Researcher: The target is a DNA alkylation repair protein from Cyanophyceae, possibly just one domain: MVAECLLEEEDELVQKGCGWMLKAASKSYPDDVFKFVLRYQGQLPRSVVRTAIAKLSDSQRQQVLKHKATSC

The starting design is a 91-residue minibinder: SSFAFLLTFRLLKKLLRAIFKLYSALKRNGKNRLAQEIKEMIVDGPSGDFEEVVEEILEKVSGSDNEEIKEAAREIKESHEEVKEEMEKKQ

Co-folded model of the target and the binder:
């Protein structure tokens, strides 16, 4: 459901909005956002991933940037 | 918990859809400059709080007499309240 929404929407507004939503959610659910991005980052634009993880810890951000979701 | 996160994300998606409806309504009604301002707030991403972004969007359209724009703004306000309420339950 969520991943399909992001993959089906190529409009810049919708794509950036999804990153913005994940960034907002990370204030309350940092570990859940971290796990979500780790799992789906191969299917997300690079800019969306950077926005989504902007408020995560440096350790979590580095793990996302080095991890490939499709290899898991 | 993962369940609370998924519910919050669903509510945030609903809010984004409401914002997109406002954007579309503004364009349909010739308010292209205001529509562009809203797009830039999302796309260029203020580093500020999510709540502040939503409140600024609602302020920008608060004076409209247009029914389509007013309805979209109501949906944004309702969706925003749902998100806030759900996020407070996490505590």
């Amino acid at each position: 459901m969520v991943a399909e929404c992001l993959l089906e929407e190529e409009d810049e507004l919708v794509q950036k909005g999804c990153g913005w939503m994940l960034k907002a959610a990370s204030k309350s659910y940092p570990d859940d956002v971290f796990k979500f991005v780790l799992r789906y980052q191969g299917q997300l634009p690079r800019s969306v991933v950077r926005t989504a993880i902007a408020k995560l810890s440096d350790s979590q951000r580095q793990q996302v940037l080095k991890h490939k979701a499709t290899s898991c | 918990s993962s369940f609370a996160f998924l519910l919050t994300f669903r509510l945030l998606k609903k809010l984004l859809r409401a914002i997109f409806k406002l954007y579309s309504a503004l364009k349909r009604n010739g308010k292209n400059r205001l529509a562009q301002e809203i797009k830039e707030m999302i796309v260029d991403g203020p580093s500020g709080d999510f709540e502040e972004v939503v409140e600024e969007i609602l302020e920008k359209v608060s004076g409209s007499d247009n029914e389509e724009i007013k309805e979209a703004a109501r949906e944004i306000k309702e969706s925003h309240e749902e998100v806030k309420e759900e996020m407070e339950k996490k505590q």

Where does it sit?

Modeller: On a mostly helical site. The binder's first helix runs along target Leu13, Trp20, Met21 and Tyr29, and its second and third helices also meet Trp20. All structures and outcomes here are predictions, with no measured affinities behind them.

Researcher: Taking edited residues as the binder's and their partners as the target's, what do Ile42→Asp and Pro46→Arg do?

Modeller: The modelled interface holds about level. Asp42 gives up isoleucine's contacts with Leu13 and Trp20, and Arg46 finds no lasting partner. New contacts elsewhere, including binder Val43 against Trp20, may compensate. Neither edit is kept.

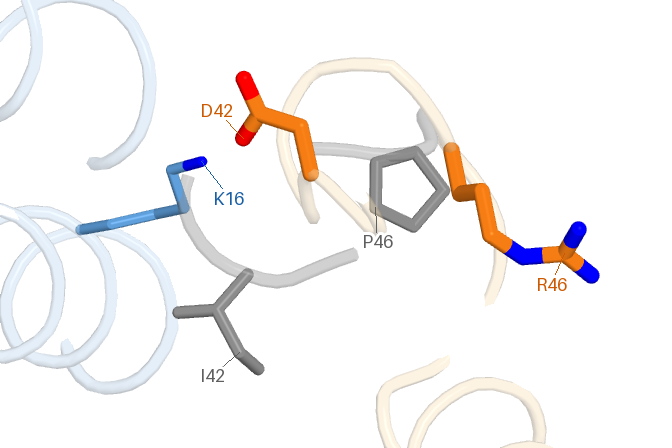
Ile42→Asp and Pro46→Arg near target Lys16, with the old binder overlaid on the new pose; old side chains are gray, new ones orange and target residues blue. In every panel, a dashed line is a polar contact in that particular model; the description keeps to bonds found in a majority of the models.

Researcher: And Phe5→Met, Phe9→Leu and Phe50→Leu?

Modeller: Little predicted change, so the starting design stays. Met5 adds target Phe36, while Leu9 loses Val2 and Met21, and Leu50 loses Ala24. Together, these aromatic rings seem replaceable by other hydrophobic groups.

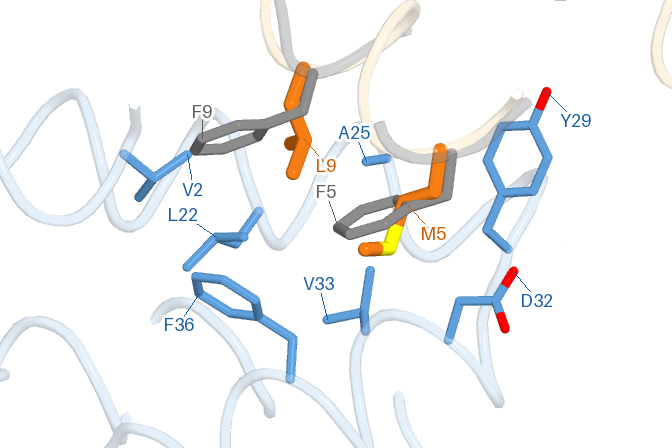
Phe5→Met and Phe9→Leu, with target Val2, Leu22, Tyr29 and Phe36.

Researcher: What about Ser1→Glu, Thr8→Gly, Phe20→Ile and Asp49→Asn?

Modeller: That candidate is predicted to weaken binding. Glu1 forms a salt bridge with target Arg39, and Ile20 still meets Leu13 and Val14. However, Gly8 loses threonine's hydrogen bond and packing with Tyr29, and glycine may also loosen the helix.

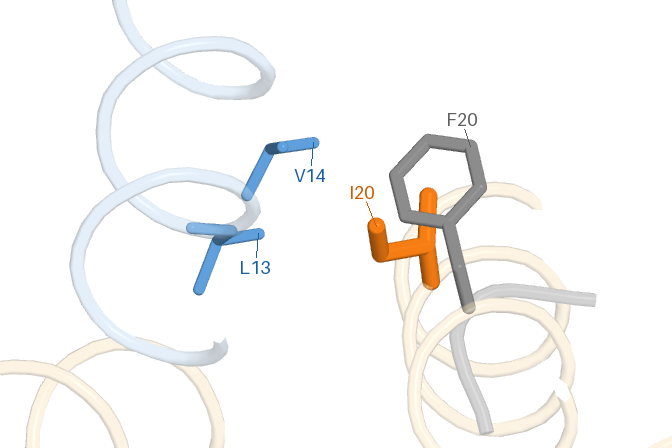
Phe20→Ile beside target Leu13 and Val14.

Researcher: Phe9→Met with Lys13→His?

Modeller: The modelled interface improves, making this the best design so far. Met9 releases Val2 but keeps Met21 and Leu22, while position 13 shifts from Cys5 to Met21. A flexible methionine and a compact ring may fit around target Met21 more snugly.

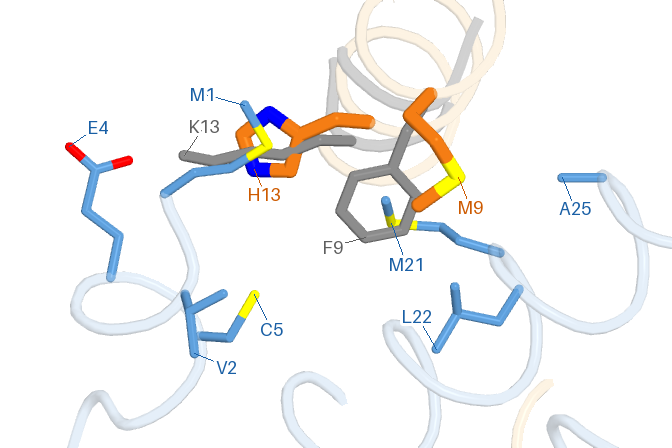
Phe9→Met and Lys13→His, with target Val2, Cys5, Met21 and Leu22.

Researcher: On that base, Ala4→Gly, Phe20→His and Ser47→Asp?

Modeller: A predicted gain, and all three carry forward. His20 touches Asp11 and Val14 as well as Leu13, so a polar ring may suit this partly acidic edge. Gly4 mostly leaves Tyr29, and Asp47 retains a backbone hydrogen bond to Lys55. Binder Glu51 also gains a salt bridge to Lys27, so the credit is hard to assign.

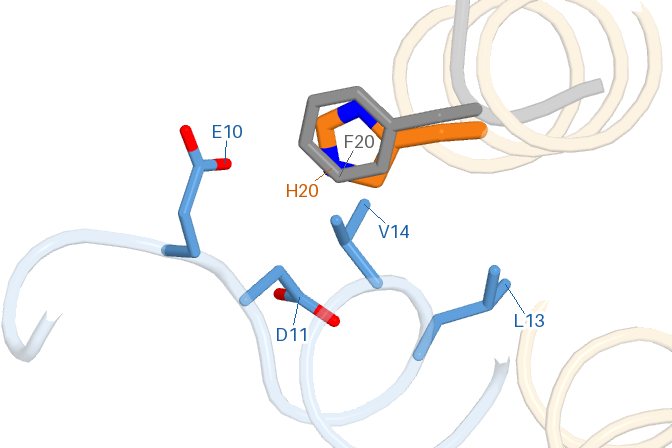
Phe20→His among target Glu10, Asp11, Leu13 and Val14.

Researcher: How do His13→Ile, Ile19→Asp, Val53→Met and Met87→Val fare?

Modeller: The modelled interface deteriorates sharply. Ile13 adds Val2 and Leu6, but Asp19 and Met53 both lose target Trp20, as does binder Leu15. Uncovering that large hydrophobic ring is a plausible cause.

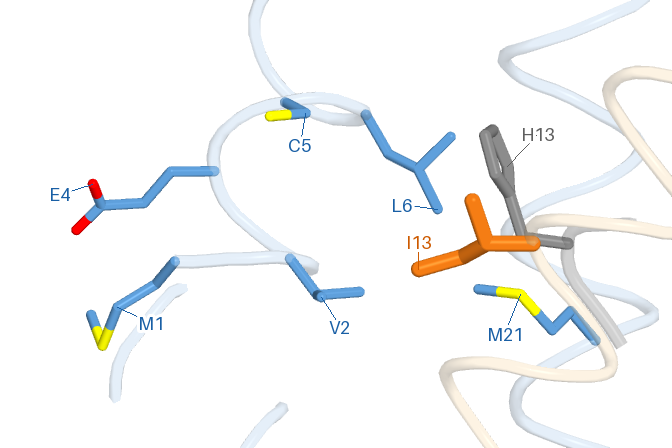
His13→Ile, with target Val2, Leu6 and Met21.

Researcher: Glu40→Ser and Glu71→Arg?

Modeller: The prediction hardly moves, and neither is kept. These positions make no lasting contact with the target before or after.

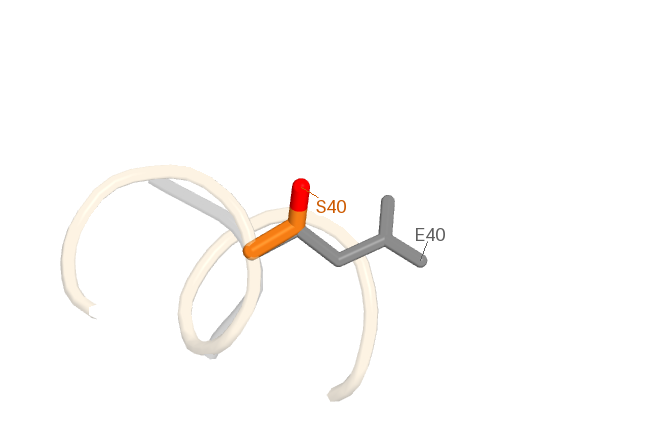
Glu40→Ser, with no target residue near enough to draw.

Researcher: What happens with Met9→Val, His20→Val, Phe50→Trp and Lys90→Asn?

Modeller: They bring a predicted loss. Val9 touches Val2 in place of Met1, Met21 and Leu22, probably being too short to span them. Val20 loses Asp11 and Asn90 loses Ser28, while the larger Trp50 gains no new partner.

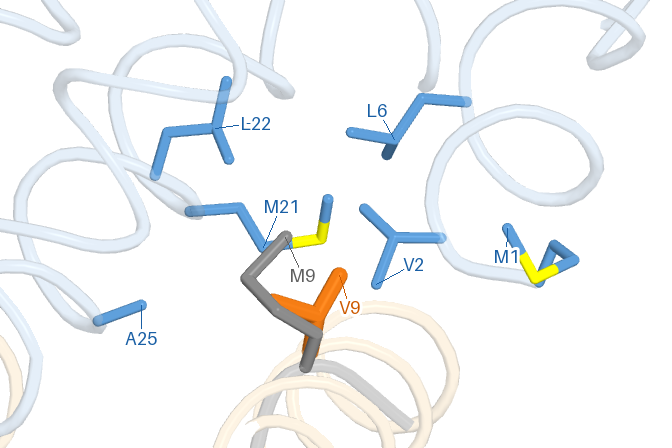
Met9→Val, with target Met1, Val2, Met21 and Leu22.

Researcher: And Met9→Trp, Asp49→Tyr and Glu51→Ala?

Modeller: These are predicted to weaken binding greatly. Trp9 reaches Cys18 and Phe36 but leaves Met1 and Met21, and binder Leu12 comes off Ala24 and Ala25, perhaps displaced by the bulk. Removing the two acids also removes their salt bridges to target Lys27.

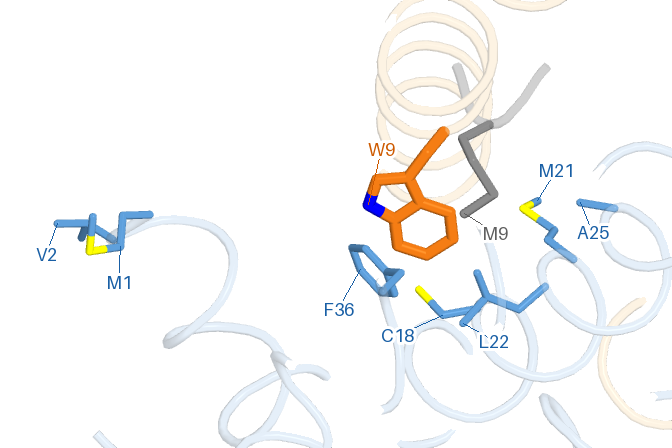
Met9→Trp, with target Cys18, Met21, Leu22 and Phe36.

Researcher: Phe5→Arg, Asp47→Leu and Gly48→Gln?

Modeller: A large predicted loss, with the binder no longer placed reliably, so its new contacts are unknown. Phe5 sits against Ala25, Tyr29, Asp32 and Val33, a largely hydrophobic patch where arginine may be hard to bury. The loop edits could also disturb the backbone hydrogen bond to Lys55.

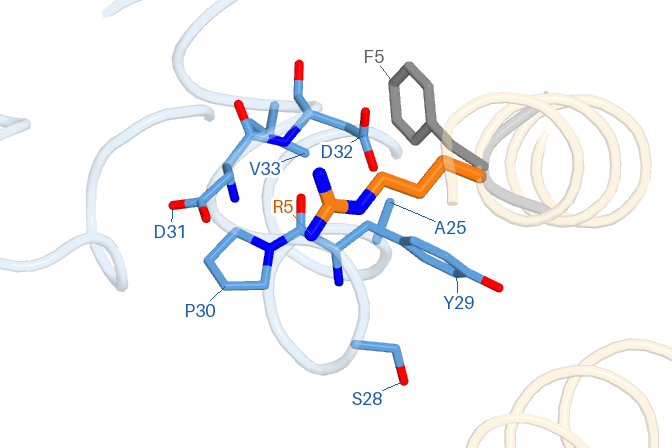
Phe5→Arg overlaid on the earlier design's pose, near target Ala25, Tyr29, Asp32 and Val33.

Researcher: What of Met41→Leu, Gly45→Ser, Pro46→Gly and Val53→Asp?

Modeller: This candidate is predicted to strengthen binding and becomes the best design so far. Ser45 and the Gly46 backbone now hydrogen-bond to Lys23; replacing proline may free the loop to turn that way. Asp53 stays against Trp20 and adds a hydrogen bond, presumably to the ring's NH, while Leu41 only grazes it. Binder His13 also bonds to Glu4, and binder Asp49 switches from Lys27 to Lys55.

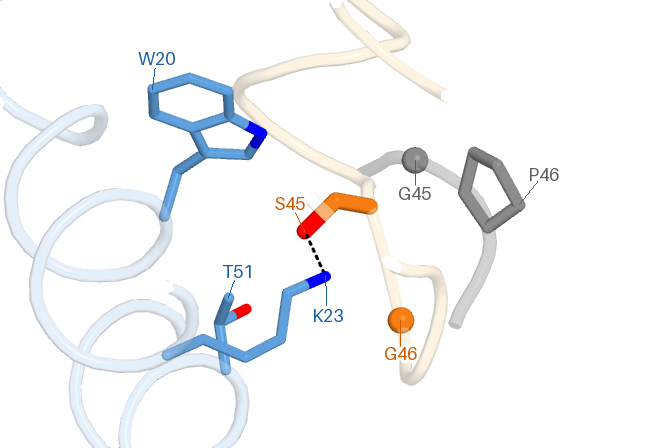
Pro46→Gly and Gly45→Ser near target Trp20, Lys23 and Thr51, with the old binder overlaid on the new pose.

Researcher: From there, Leu16→Met, Tyr23→Asn and Asp49→Asn?

Modeller: The modelled interface deteriorates. Met16 adds Trp20 and Asn23 still touches Leu13, but neutral Asn49 loses the salt bridge to Lys55. That may contribute, along with binder His13 losing its bond to Glu4.

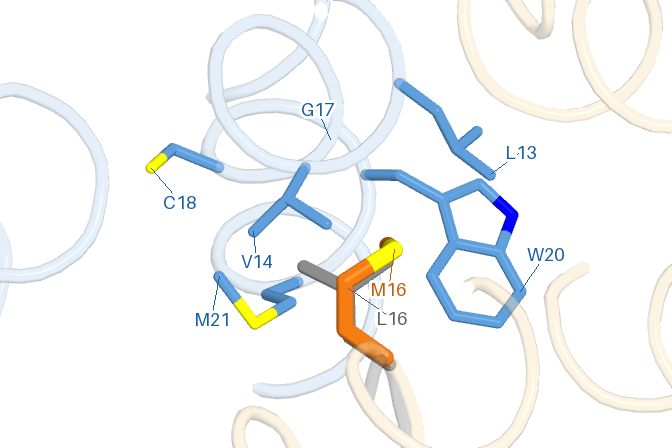
Leu16→Met, with target Leu13, Gly17, Trp20 and Met21.

Researcher: Leu12→Lys, Ile19→Val, Ile42→Met and Asp49→Glu?

Modeller: The predicted loss is large, and the binder shifts position. Lys12 keeps Met21 but leaves Ala24 and Ala25, a nonpolar surface that probably suits a charge poorly. Val19 and Met42 both lose Trp20, and Glu49 misses Lys55 despite keeping the negative charge.

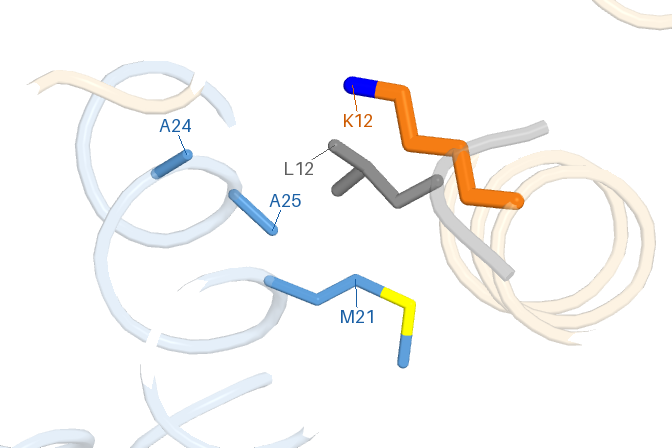
Leu12→Lys against target Met21, Ala24 and Ala25.

Researcher: How about Leu16→Lys, Ile42→Lys and Lys90→Ala?

Modeller: Binding is predicted to weaken. Lys16 of the binder keeps Gly17 but loses Leu13 and Met21, and Lys42 only brushes Trp20. Ala90 retains Ser28 and Tyr29, which suggests the trouble lies with the lysines on the hydrophobic face.

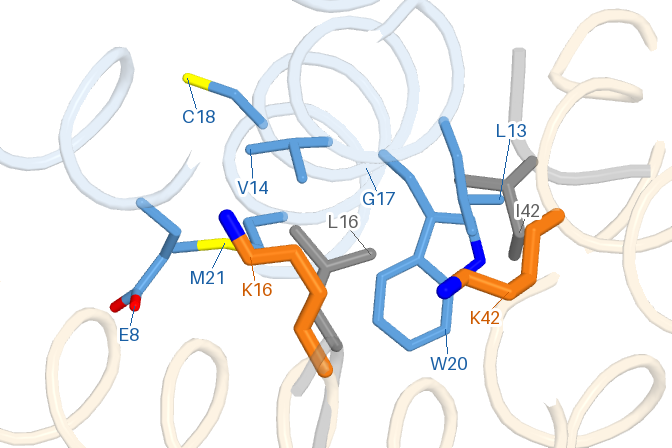
Leu16→Lys and Ile42→Lys, with target Leu13, Gly17, Trp20 and Met21.

Researcher: Ser1→Gln, Val43→Tyr and Glu51→Tyr?

Modeller: Here the modelled interface deteriorates markedly, although Tyr43 adds hydrogen bonds to the backbone of target Glu12 and Leu13. Gln1, like serine, only skims Asp32. Tyr51 loses the salt bridge to Lys27, and binder Asp49 loses Lys55, which may outweigh the new bonds.

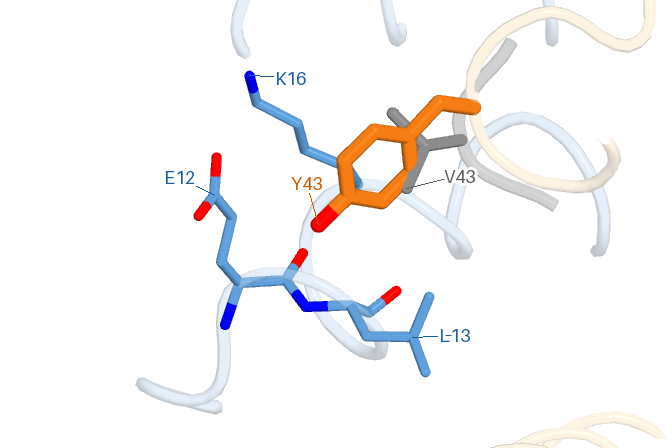
Val43→Tyr beside target Glu12, Leu13 and Lys16.

Researcher: And Gly48→Ser, Asp49→Asn and Asp53→Tyr?

Modeller: A steep predicted loss. Position 48 and binder Ser45 both lose their hydrogen bonds to Lys23, Asn49 drops Lys55, and Tyr53 touches Trp20 without bonding to it. Glycine may permit a loop shape that serine resists.

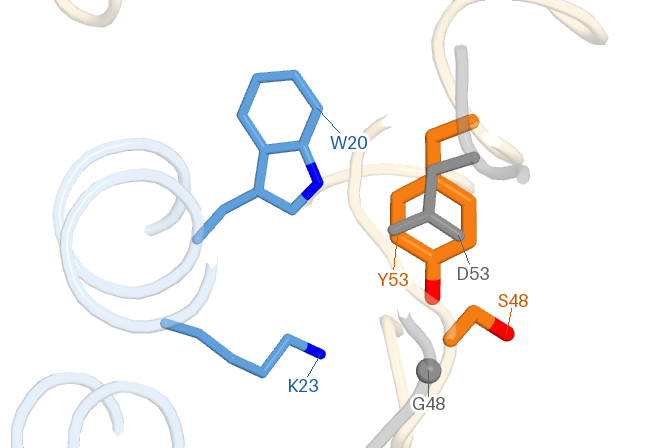
Asp53→Tyr and Gly48→Ser near target Trp20 and Lys23.

Researcher: Leu12→Met with Asp53→Phe?

Modeller: The pair is predicted to weaken binding substantially. Met12 keeps leucine's partners, whereas Phe53 rests on Trp20 but cannot accept its hydrogen bond. Binder Phe5 and Thr8 also slip off Ala25, so either edit could be responsible.

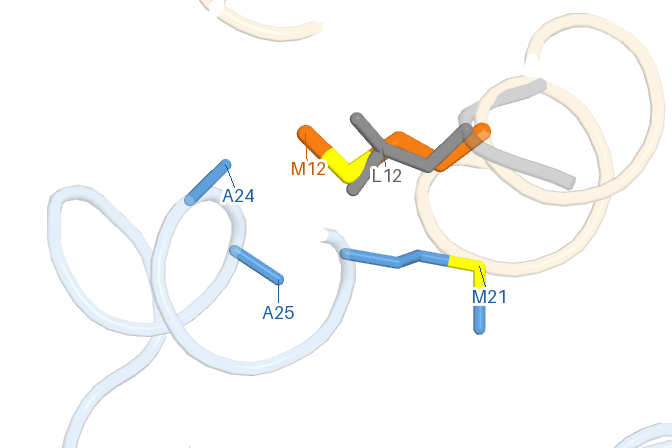
Leu12→Met, with target Met21, Ala24 and Ala25.

Researcher: What do Tyr23→Arg, Ser45→Arg and Asp53→Ser do?

Modeller: They give a predicted loss. Arg23 largely leaves Leu13, Arg45 loses the hydrogen bond to Lys23, possibly through charge repulsion, and the small Ser53 scarcely reaches Trp20.

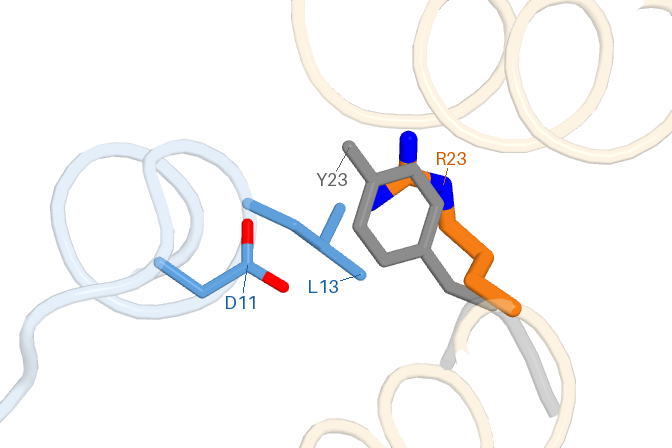
Tyr23→Arg near target Asp11 and Leu13.

Researcher: Which design is best overall?

Modeller: The one combining Ala4→Gly, Phe9→Met, Lys13→His, Phe20→His, Met41→Leu, Gly45→Ser, Pro46→Gly, Ser47→Asp and Val53→Asp. Its interface is confidently modelled, with a large predicted gain over the start.

Its sequence is: SSFGFLLTMRLLHKLLRAIHKLYSALKRNGKNRLAQEIKELIVDSGDGDFEEDVEEILEKVSGSDNEEIKEAAREIKESHEEVKEEMEKKQ

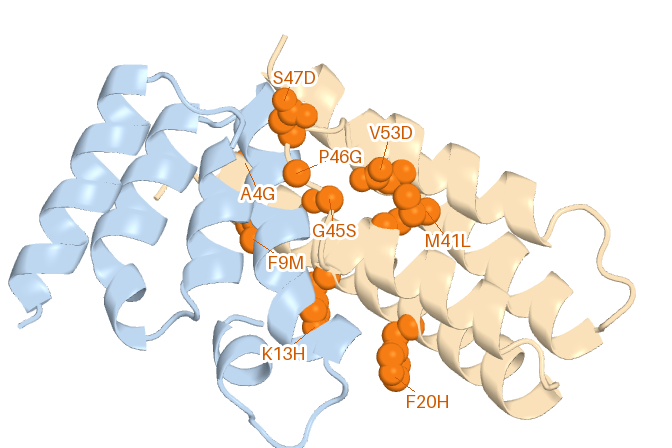
The whole final complex, with the target pale blue, the binder pale orange and side chains that differ from the start as orange spheres.

Researcher: So what does this target want from a binder?

Modeller: The predictions favor a hydrophobic center with matched polar edges, though edits come in groups, so individual roles are inferred. Binder Phe5, Met9, Leu12 and Leu16 cover the strip from target Tyr29 through Met21 to Leu13, with Thr8 against Tyr29. Binder Leu15, Ile19, Ile42, Phe50 and Val54 surround target Trp20, and Asp53 hydrogen-bonds to it.

At the edges, they favor binder histidines at 13 and 20, facing target Glu4 and Asp11. They also favor binder Ser45, Gly46 and Gly48 to bond with target Lys23, and binder Asp49 and Glu51 to pair with target Lys55 and Lys27.

They disfavor charges at binder positions 5, 12, 16 and 19, a very short or very bulky residue at 9, and replacing the acids at 49, 51 and 53. Extra contacts at one position are no assurance of a predicted gain when others are lost.